The target was a TIGR02444 family protein from a Geminicoccaceae bacterium: MTGHPSLWTFAIAFYGKPGVSDSLIALQDRLGADVDRLLFALWAGQAFGHELDGSDRRKAAELVEDWQAEVVAPLRAARRAILARSPLASRQRERIDALREELLEVEIRLEHVELDALEGLPAAWGEASSTGPAERHACAMRNLRSLLADLDVEPDGESEAAVGVISAALRRFP

The starting design was a 68-residue minibinder: SRSREAIASLSPEERSFAESFLRDNGLSPDDPEAVRIIVRGVARFYRAQPDPRDAEILARFFVTRALR

Backbone model:
Amino acid sequence: MTGHPSLWTFAIAFYGKPGVSDSLIALQDRLGADVDRLLFALWAGQAFGHELDGSDRRKAAELVEDWQAEVVAPLRAARRAILARSPLASRQRERIDALREELLEVEIRLEHVELDALEGLPAAWGEASSTGPAERHACAMRNLRSLLADLDVEPDGESEAAVGVISAALRRFP
Amino acid sequence: SRSREAIASLSPEERSFAESFLRDNGLSPDDPEAVRIIVRGVARFYRAQPDPRDAEILARFFVTRALR
């Protein structure tokens, strides 16, 4: 029996590694990527050595894309619109900061729902391959690139740099 | 500055997190908004979590998200 972190545990630990959040946000903002599905793709390769085929990627999209687009993203946009320099914030800084943090907590809980749904998908996968860390890393990176290719948006140099940062960070991730 | 004083008044463990976070993210210890978010995140998680490893992971995740 081999242990691996849950998708949630992987996601919160990896997201906080240097350069990872900025890189994932760049892929989100420039290519329209769903960061939670990107984290799922990396985890599938790293934890299972599982390559996501077209059916796997379609099932993931159908499971969570409306939740992300219609619930999570609008809440994130509202939270990001609360700026410390807005006229309301200058007079009620502590109150506005607290409300912004409450919105972030809800946003994170909504993303946790998305990740928990995605974590159910491995039940349909066969026995994990007994592959080493380098092969799992390569698998994770192929999974990431397959999801990005599904977006049908031409990547640019900044998107490629973001993928490079993610690759390096994942290689160092236990 | 007020920001540097807030960092200096943290416990050694909390201060170590704050200083490394600022450095790793290219943020100034004189940036009042960044420091306010970091100090609140530290207070939120280092004082609530019994395991310091969990506290660091959760604080880093939350503060990273709050800055975006």

The site was largely helical, with a hydrophobic patch formed by target Ile12, Tyr15, Leu104 and Ile108. Around it lay acidic target residues, including Asp22, Asp97, Glu101, Glu105, Glu107 and Glu111, and several arginines. Helix 4 of the binder covered the patch, while arginines on helix 3 faced its acidic edge. All structures and binding effects were predicted by computation, and none was measured.

Candidate 1, E33L/R44Y/R65K, was predicted to weaken binding greatly. Binder Arg44 had formed a salt bridge with target Glu105, and binder Arg65 with target Glu107 and Glu111. Disturbing these pairs may have outweighed any relief of repulsion between binder Glu33 and target Asp97, but the new complex could not be modelled reliably.

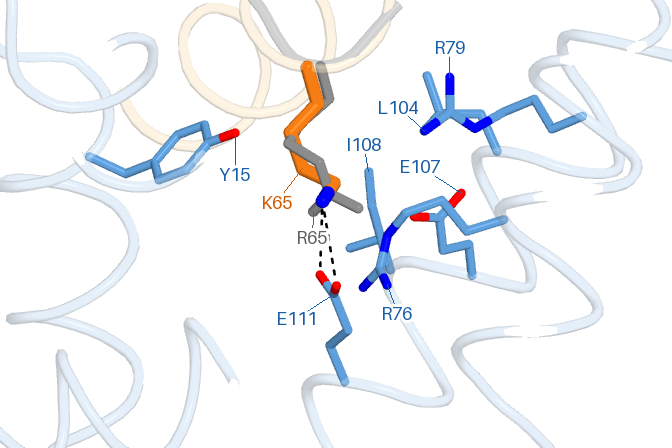
R65K, with the old side chain in gray, the new one in orange, and target residues including Tyr15, Glu107 and Glu111 in blue. These views use one predicted model apiece and draw its polar contacts as dashes; the description keeps to bonds found in a majority of the models.

For candidate 2, R60L/F61Q/F62L, predicted binding was far weaker. Binder Arg60 had rested on target Gly16, and binder Phe61 and Phe62 had together covered the hydrophobic patch. A polar glutamine and a smaller leucine plausibly covered it less well, although no dependable binding arrangement emerged to confirm this.

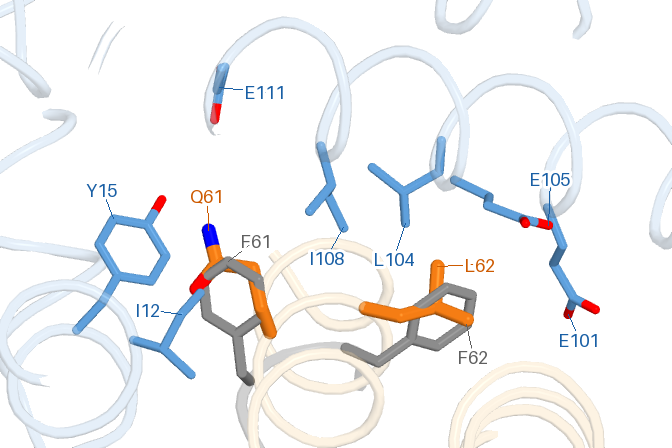
F61Q and F62L beside target Ile12, Tyr15, Leu104 and Ile108.

Candidate 3, E33M/I57G/F62V, was computed to be highly unfavorable. Binder Ile57 had lain against target Ile12 and Ala13, and binder Phe62 against target Glu101, Leu104 and Ile108. Both positions lost nonpolar bulk, and glycine tends to destabilize helices, but the binder's uncertain placement left these explanations tentative.

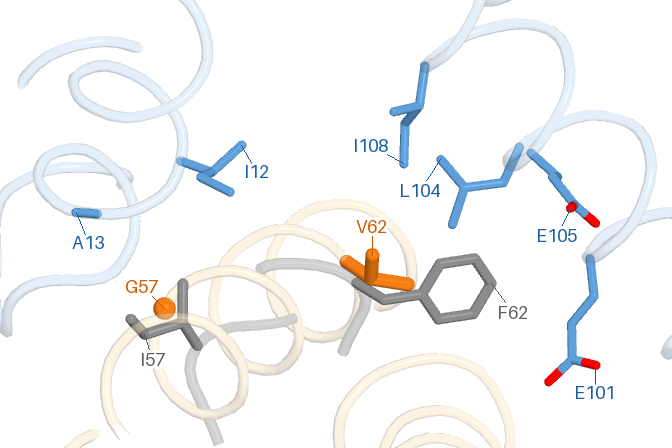
F62V and I57G with target Ile12, Ala13, Leu104 and Ile108.

Candidate 4, N25H, left predicted binding about the same. Neither asparagine nor histidine at this position in binder helix 2 made lasting contact with the target, and the starting design was retained.

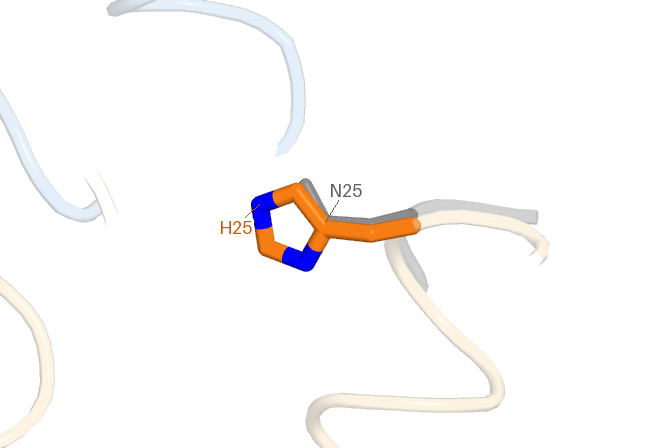
N25H, with no target residue near enough to be drawn.

Candidate 5, E33Q/T64K/R68L, was expected to hurt binding severely. Binder Thr64 had touched target Tyr15, while binder Arg68 had paired with target Asp22 and leaned on target Ile25. Leucine could not supply that salt bridge, but without a reliable model the loss could not be traced to any one swap.

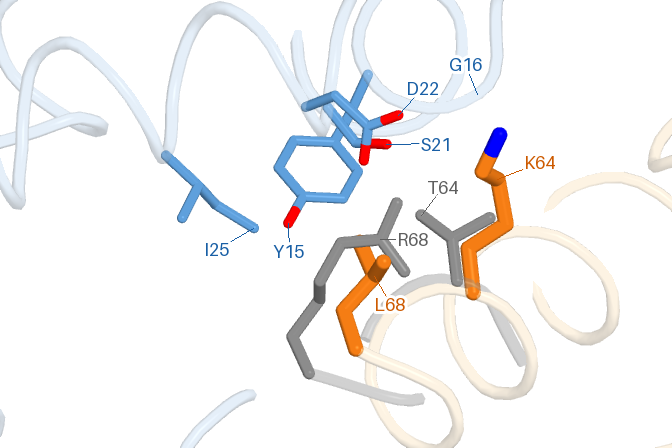
R68L and T64K near target Tyr15, Asp22 and Ile25.

Candidate 6, T64L, was predicted to strengthen binding. Binder Leu64 kept the contact with target Tyr15 and extended to target Gly16, and binder Leu58 settled against target Ile12. The longer nonpolar side chain probably covered the edge of the patch more fully, and leucine also suits a helix better than threonine does. This became the best design so far.

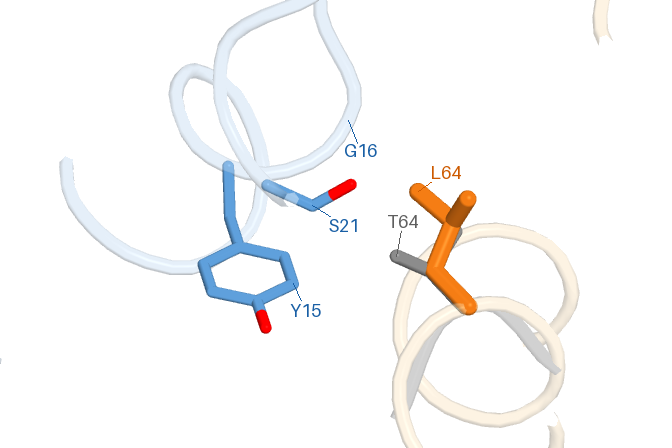
T64L beside target Tyr15, Gly16 and Ser21.

Candidate 7 added N25H to the T64L design, with essentially no change in predicted binding. Binder position 25 again had no persistent partner on the target before or after the swap, which was not kept.

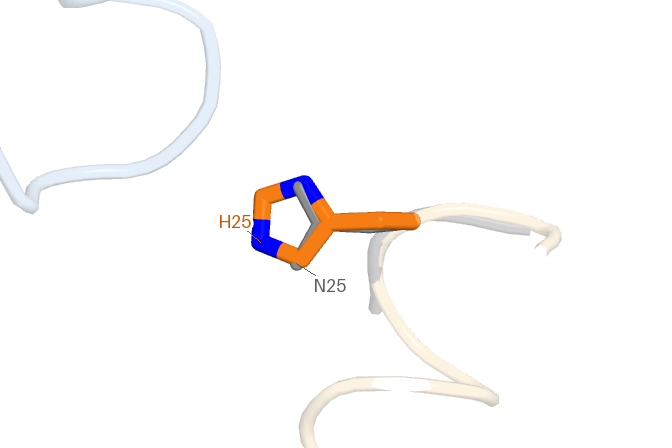
N25H in the T64L design, with no target residue within drawing range.

With candidate 8, N25H/L27Y/A34T, predicted binding was stronger. Binder His25 now grazed target Gly16, Lys17 and Pro18, whereas binder positions 27, in a loop, and 34, in helix 3, still made no stable target contact. Binder Arg40 gained a salt bridge with target Glu94, while binder Ile57 and Leu58 lost contact with target Ala13 and Ile12, respectively. Since N25H alone had been neutral, the gain seemed to require one or both of the other swaps, perhaps acting indirectly. All three joined T64L in the best design so far.

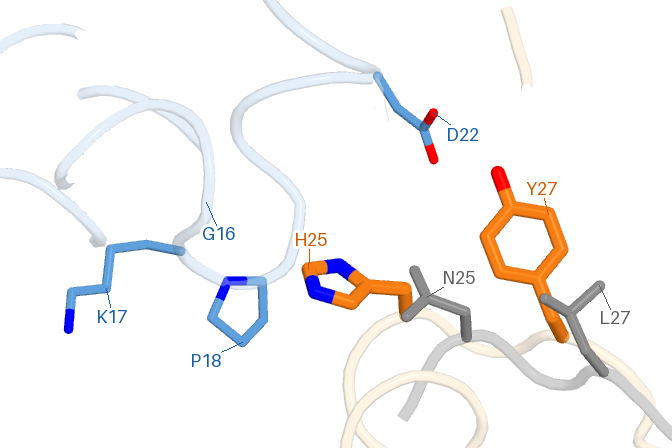
N25H and L27Y with target Gly16, Lys17, Pro18 and Asp22.

Candidate 9, E33V, was computed to be roughly neutral. In the best design so far, binder Glu33 formed a salt bridge with target Arg93, whereas valine only brushed target Leu83 and Arg85. That charge pair therefore appeared dispensable. The swap was not adopted.

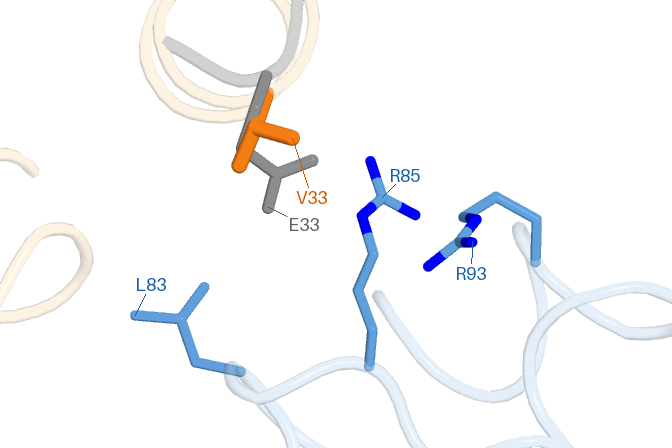
E33V near target Leu83, Arg85 and Arg93.

Candidate 10, L22R/R60N/A66L, was predicted to weaken binding sharply. Binder Asn60 stayed against target Gly16 and added a hydrogen bond to its backbone, and binder Leu66 gained packing against target Glu101 and Leu104. Elsewhere, binder Arg40 lost target Glu94 and binder Leu64 lost target Ser21. These mixed changes did not clearly explain so large a drop. Binder position 22 had no regular target contact in either form, so arginine there may have disturbed the binder's own fold.

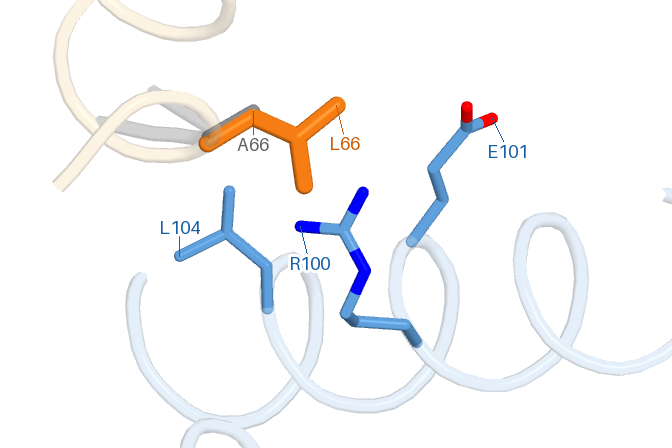
A66L beside target Arg100, Glu101 and Leu104.

Candidate 11, F61Y/F62Y/R65W, was computed to be strongly unfavorable. Binder Tyr61 kept the old packing and also reached target Trp8, while binder Tyr62 hydrogen-bonded to target Glu101 but left target Ile108. At binder position 65, salt bridges with target Glu107 and Glu111 gave way to a hydrogen bond and packing, and binder Glu33 and Arg36 lost their salt bridges too. The added aromatic bulk apparently did not make up for lost charge pairing, though the swaps were not separated.

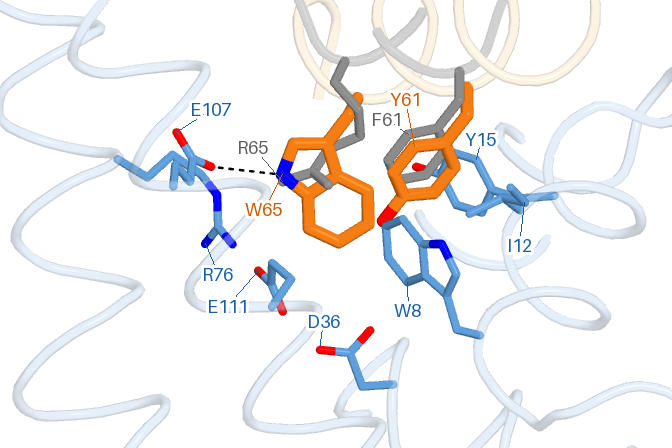
R65W and F61Y among target Trp8, Tyr15, Glu107 and Glu111.

Candidate 12, R36K/I57Y/R65I, gave much weaker predicted binding. Binder Arg36 had paired with target Asp97, and binder Ile57 had touched target Ile12. Binder Arg65 had combined packing on the patch with salt bridges to target Glu107 and Glu111, a dual role that isoleucine could not fill. This was one possible cause, as the new contacts could not be established.

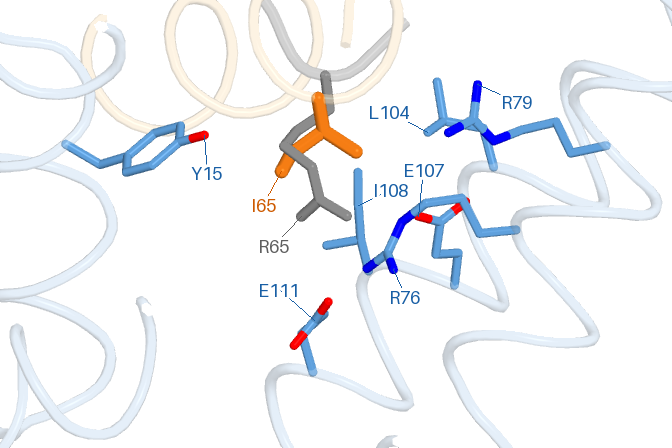
R65I with target Tyr15, Leu104, Glu107, Ile108 and Glu111.

Candidate 13, the reversion L64T, was expected to hurt binding greatly. Binder Leu64 had spanned target Tyr15, Gly16 and Ser21, of which threonine reached only Tyr15. Binder Phe62 also lost target Ile108, and the salt bridges to target Arg93 and Glu94 disappeared. Leucine thus seemed to help seat the wider interface, and it was retained.

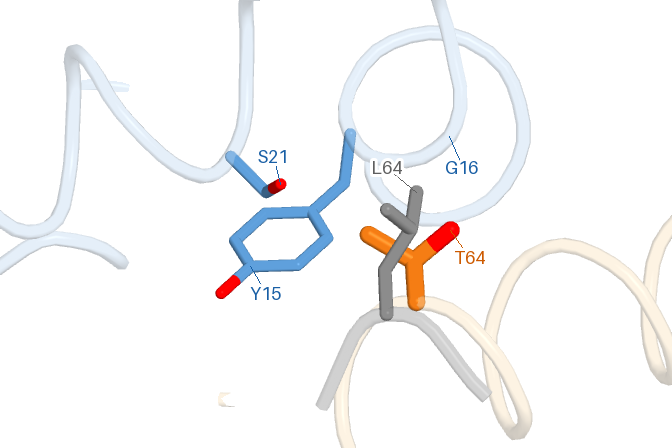
L64T beside target Tyr15, Gly16 and Ser21.

For candidate 14, D24E/R44H/R68L, predicted binding was far weaker. Binder Asp24 had only skimmed target Pro18, but binder Arg44 had paired with target Glu101 and Glu105, and binder Arg68 with target Asp22. Removing positive charge opposite these acids was a plausible cause, although the binder could not be placed with confidence.

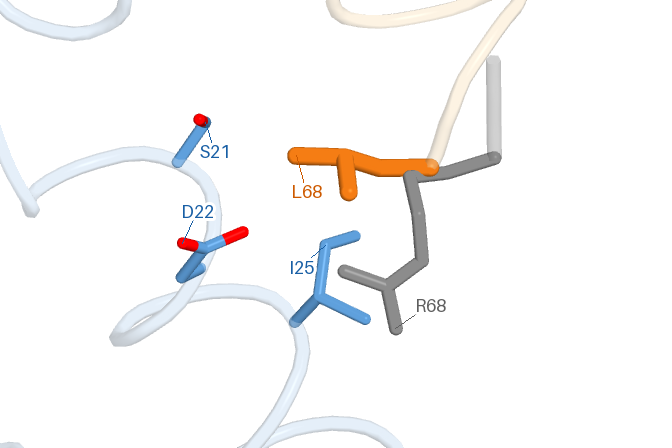
R68L near target Ser21, Asp22 and Ile25.

Candidate 15, R68Q, made little difference to predicted binding. Binder Gln68 exchanged the salt bridge for hydrogen bonds with target Tyr15, Ser21 and Asp22, while preserving the packing on target Ile25 and the backbone hydrogen bond to target Arg80. A neutral polar side chain could apparently stand in for the charge here, but Arg68 was carried forward.

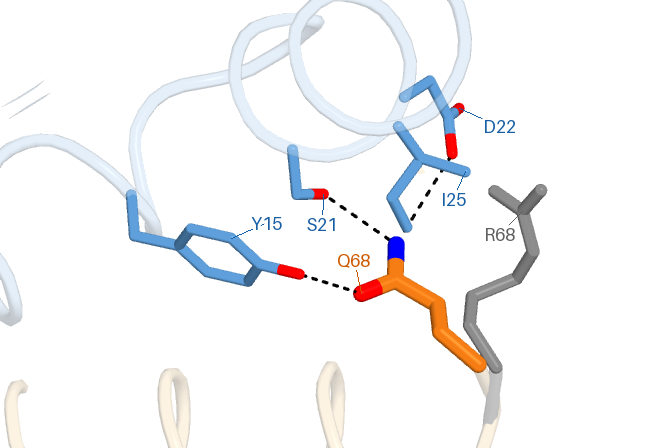
R68Q with target Tyr15, Ser21, Asp22 and Ile25.

Candidate 16, A66L, was expected neither to help nor to hurt appreciably. Binder Leu66 kept the backbone hydrogen bond to target Arg100 and added packing on target Glu101 and Leu104, while binder Phe62 lost contact with that glutamate, perhaps offsetting the gain. The swap was not kept. Its neutrality suggested that the drop in candidate 10 involved L22R, R60N or the combination of swaps.

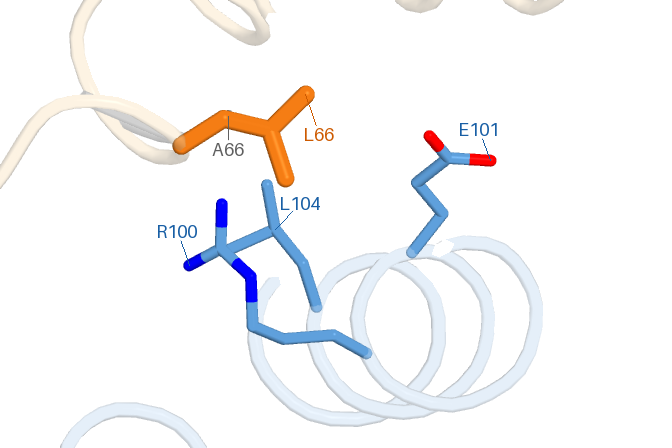
A66L near target Arg100, Glu101 and Leu104.

Candidate 17, F61V/L64T/R68H, was predicted to weaken binding substantially. Binder Val61 no longer reached target Ile12, binder Thr64 held only target Ser21, and binder His68 made a hydrogen bond rather than a salt bridge with target Asp22. Given its effect alone, L64T may have been enough to cause the loss, so the share of the other swaps remained unclear.

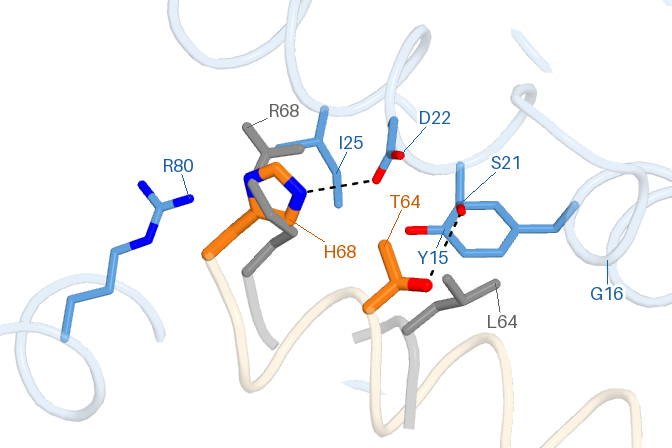
R68H and L64T with target Tyr15, Gly16, Ser21, Asp22 and Ile25.

Candidate 18, E33P/F61Y/F62L, was computed to be very unfavorable. Proline removed the charge that had paired with target Arg93 and may have distorted binder helix 3, while the other swaps altered the phenylalanines covering the patch. The modelled complex was too uncertain to distinguish these effects.

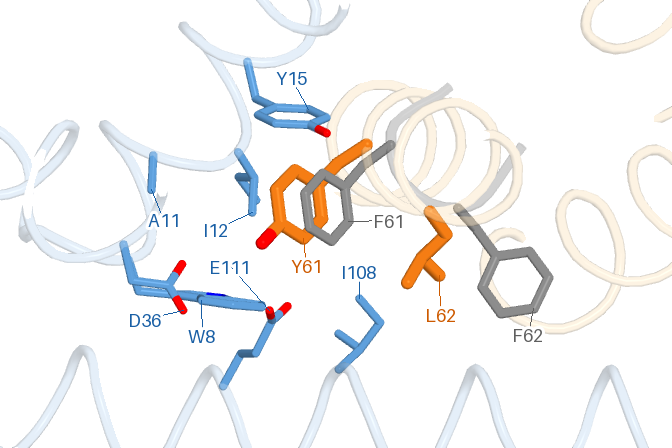
F61Y and F62L with target Trp8, Ile12, Tyr15 and Ile108.

The best design overall was candidate 8, which carried N25H/L27Y/A34T/T64L. Its interface was modelled with confidence, and its predicted binding was far stronger than that of the starting design.

Its sequence was: SRSREAIASLSPEERSFAESFLRDHGYSPDDPETVRIIVRGVARFYRAQPDPRDAEILARFFVLRALR

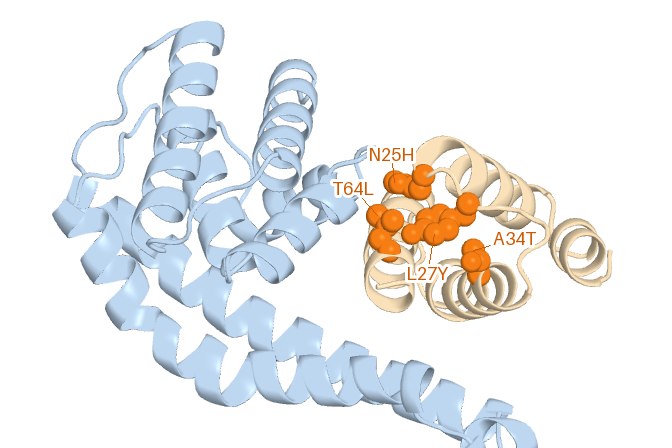
The final complex, with the target in pale blue, the binder in pale orange, and the side chains changed by N25H/L27Y/A34T/T64L as orange spheres.

The predictions favored a binder with a nonpolar face on helix 4, where Ile57, Phe61 and Phe62 covered target Ile12, Tyr15, Leu104 and Ile108. The clearest single preference was for leucine over threonine at binder position 64, against target Tyr15, Gly16 and Ser21. Around this core, the favored design placed binder Arg36, Arg40 and Arg44 opposite target Glu94, Asp97, Glu101 and Glu105, and binder Arg65 opposite target Glu107 and Glu111. Binder position 68 accepted arginine or glutamine near target Asp22, position 33 tolerated valine, and position 66 tolerated leucine. The peripheral swaps N25H/L27Y/A34T were favorable as a group.

The predictions argued against returning to threonine at binder position 64. They also disfavored every candidate that replaced binder Ile57, Phe61, Phe62, Arg36, Arg44, Arg60 or Arg65, or put leucine or histidine at position 68, although those swaps were only ever made alongside others.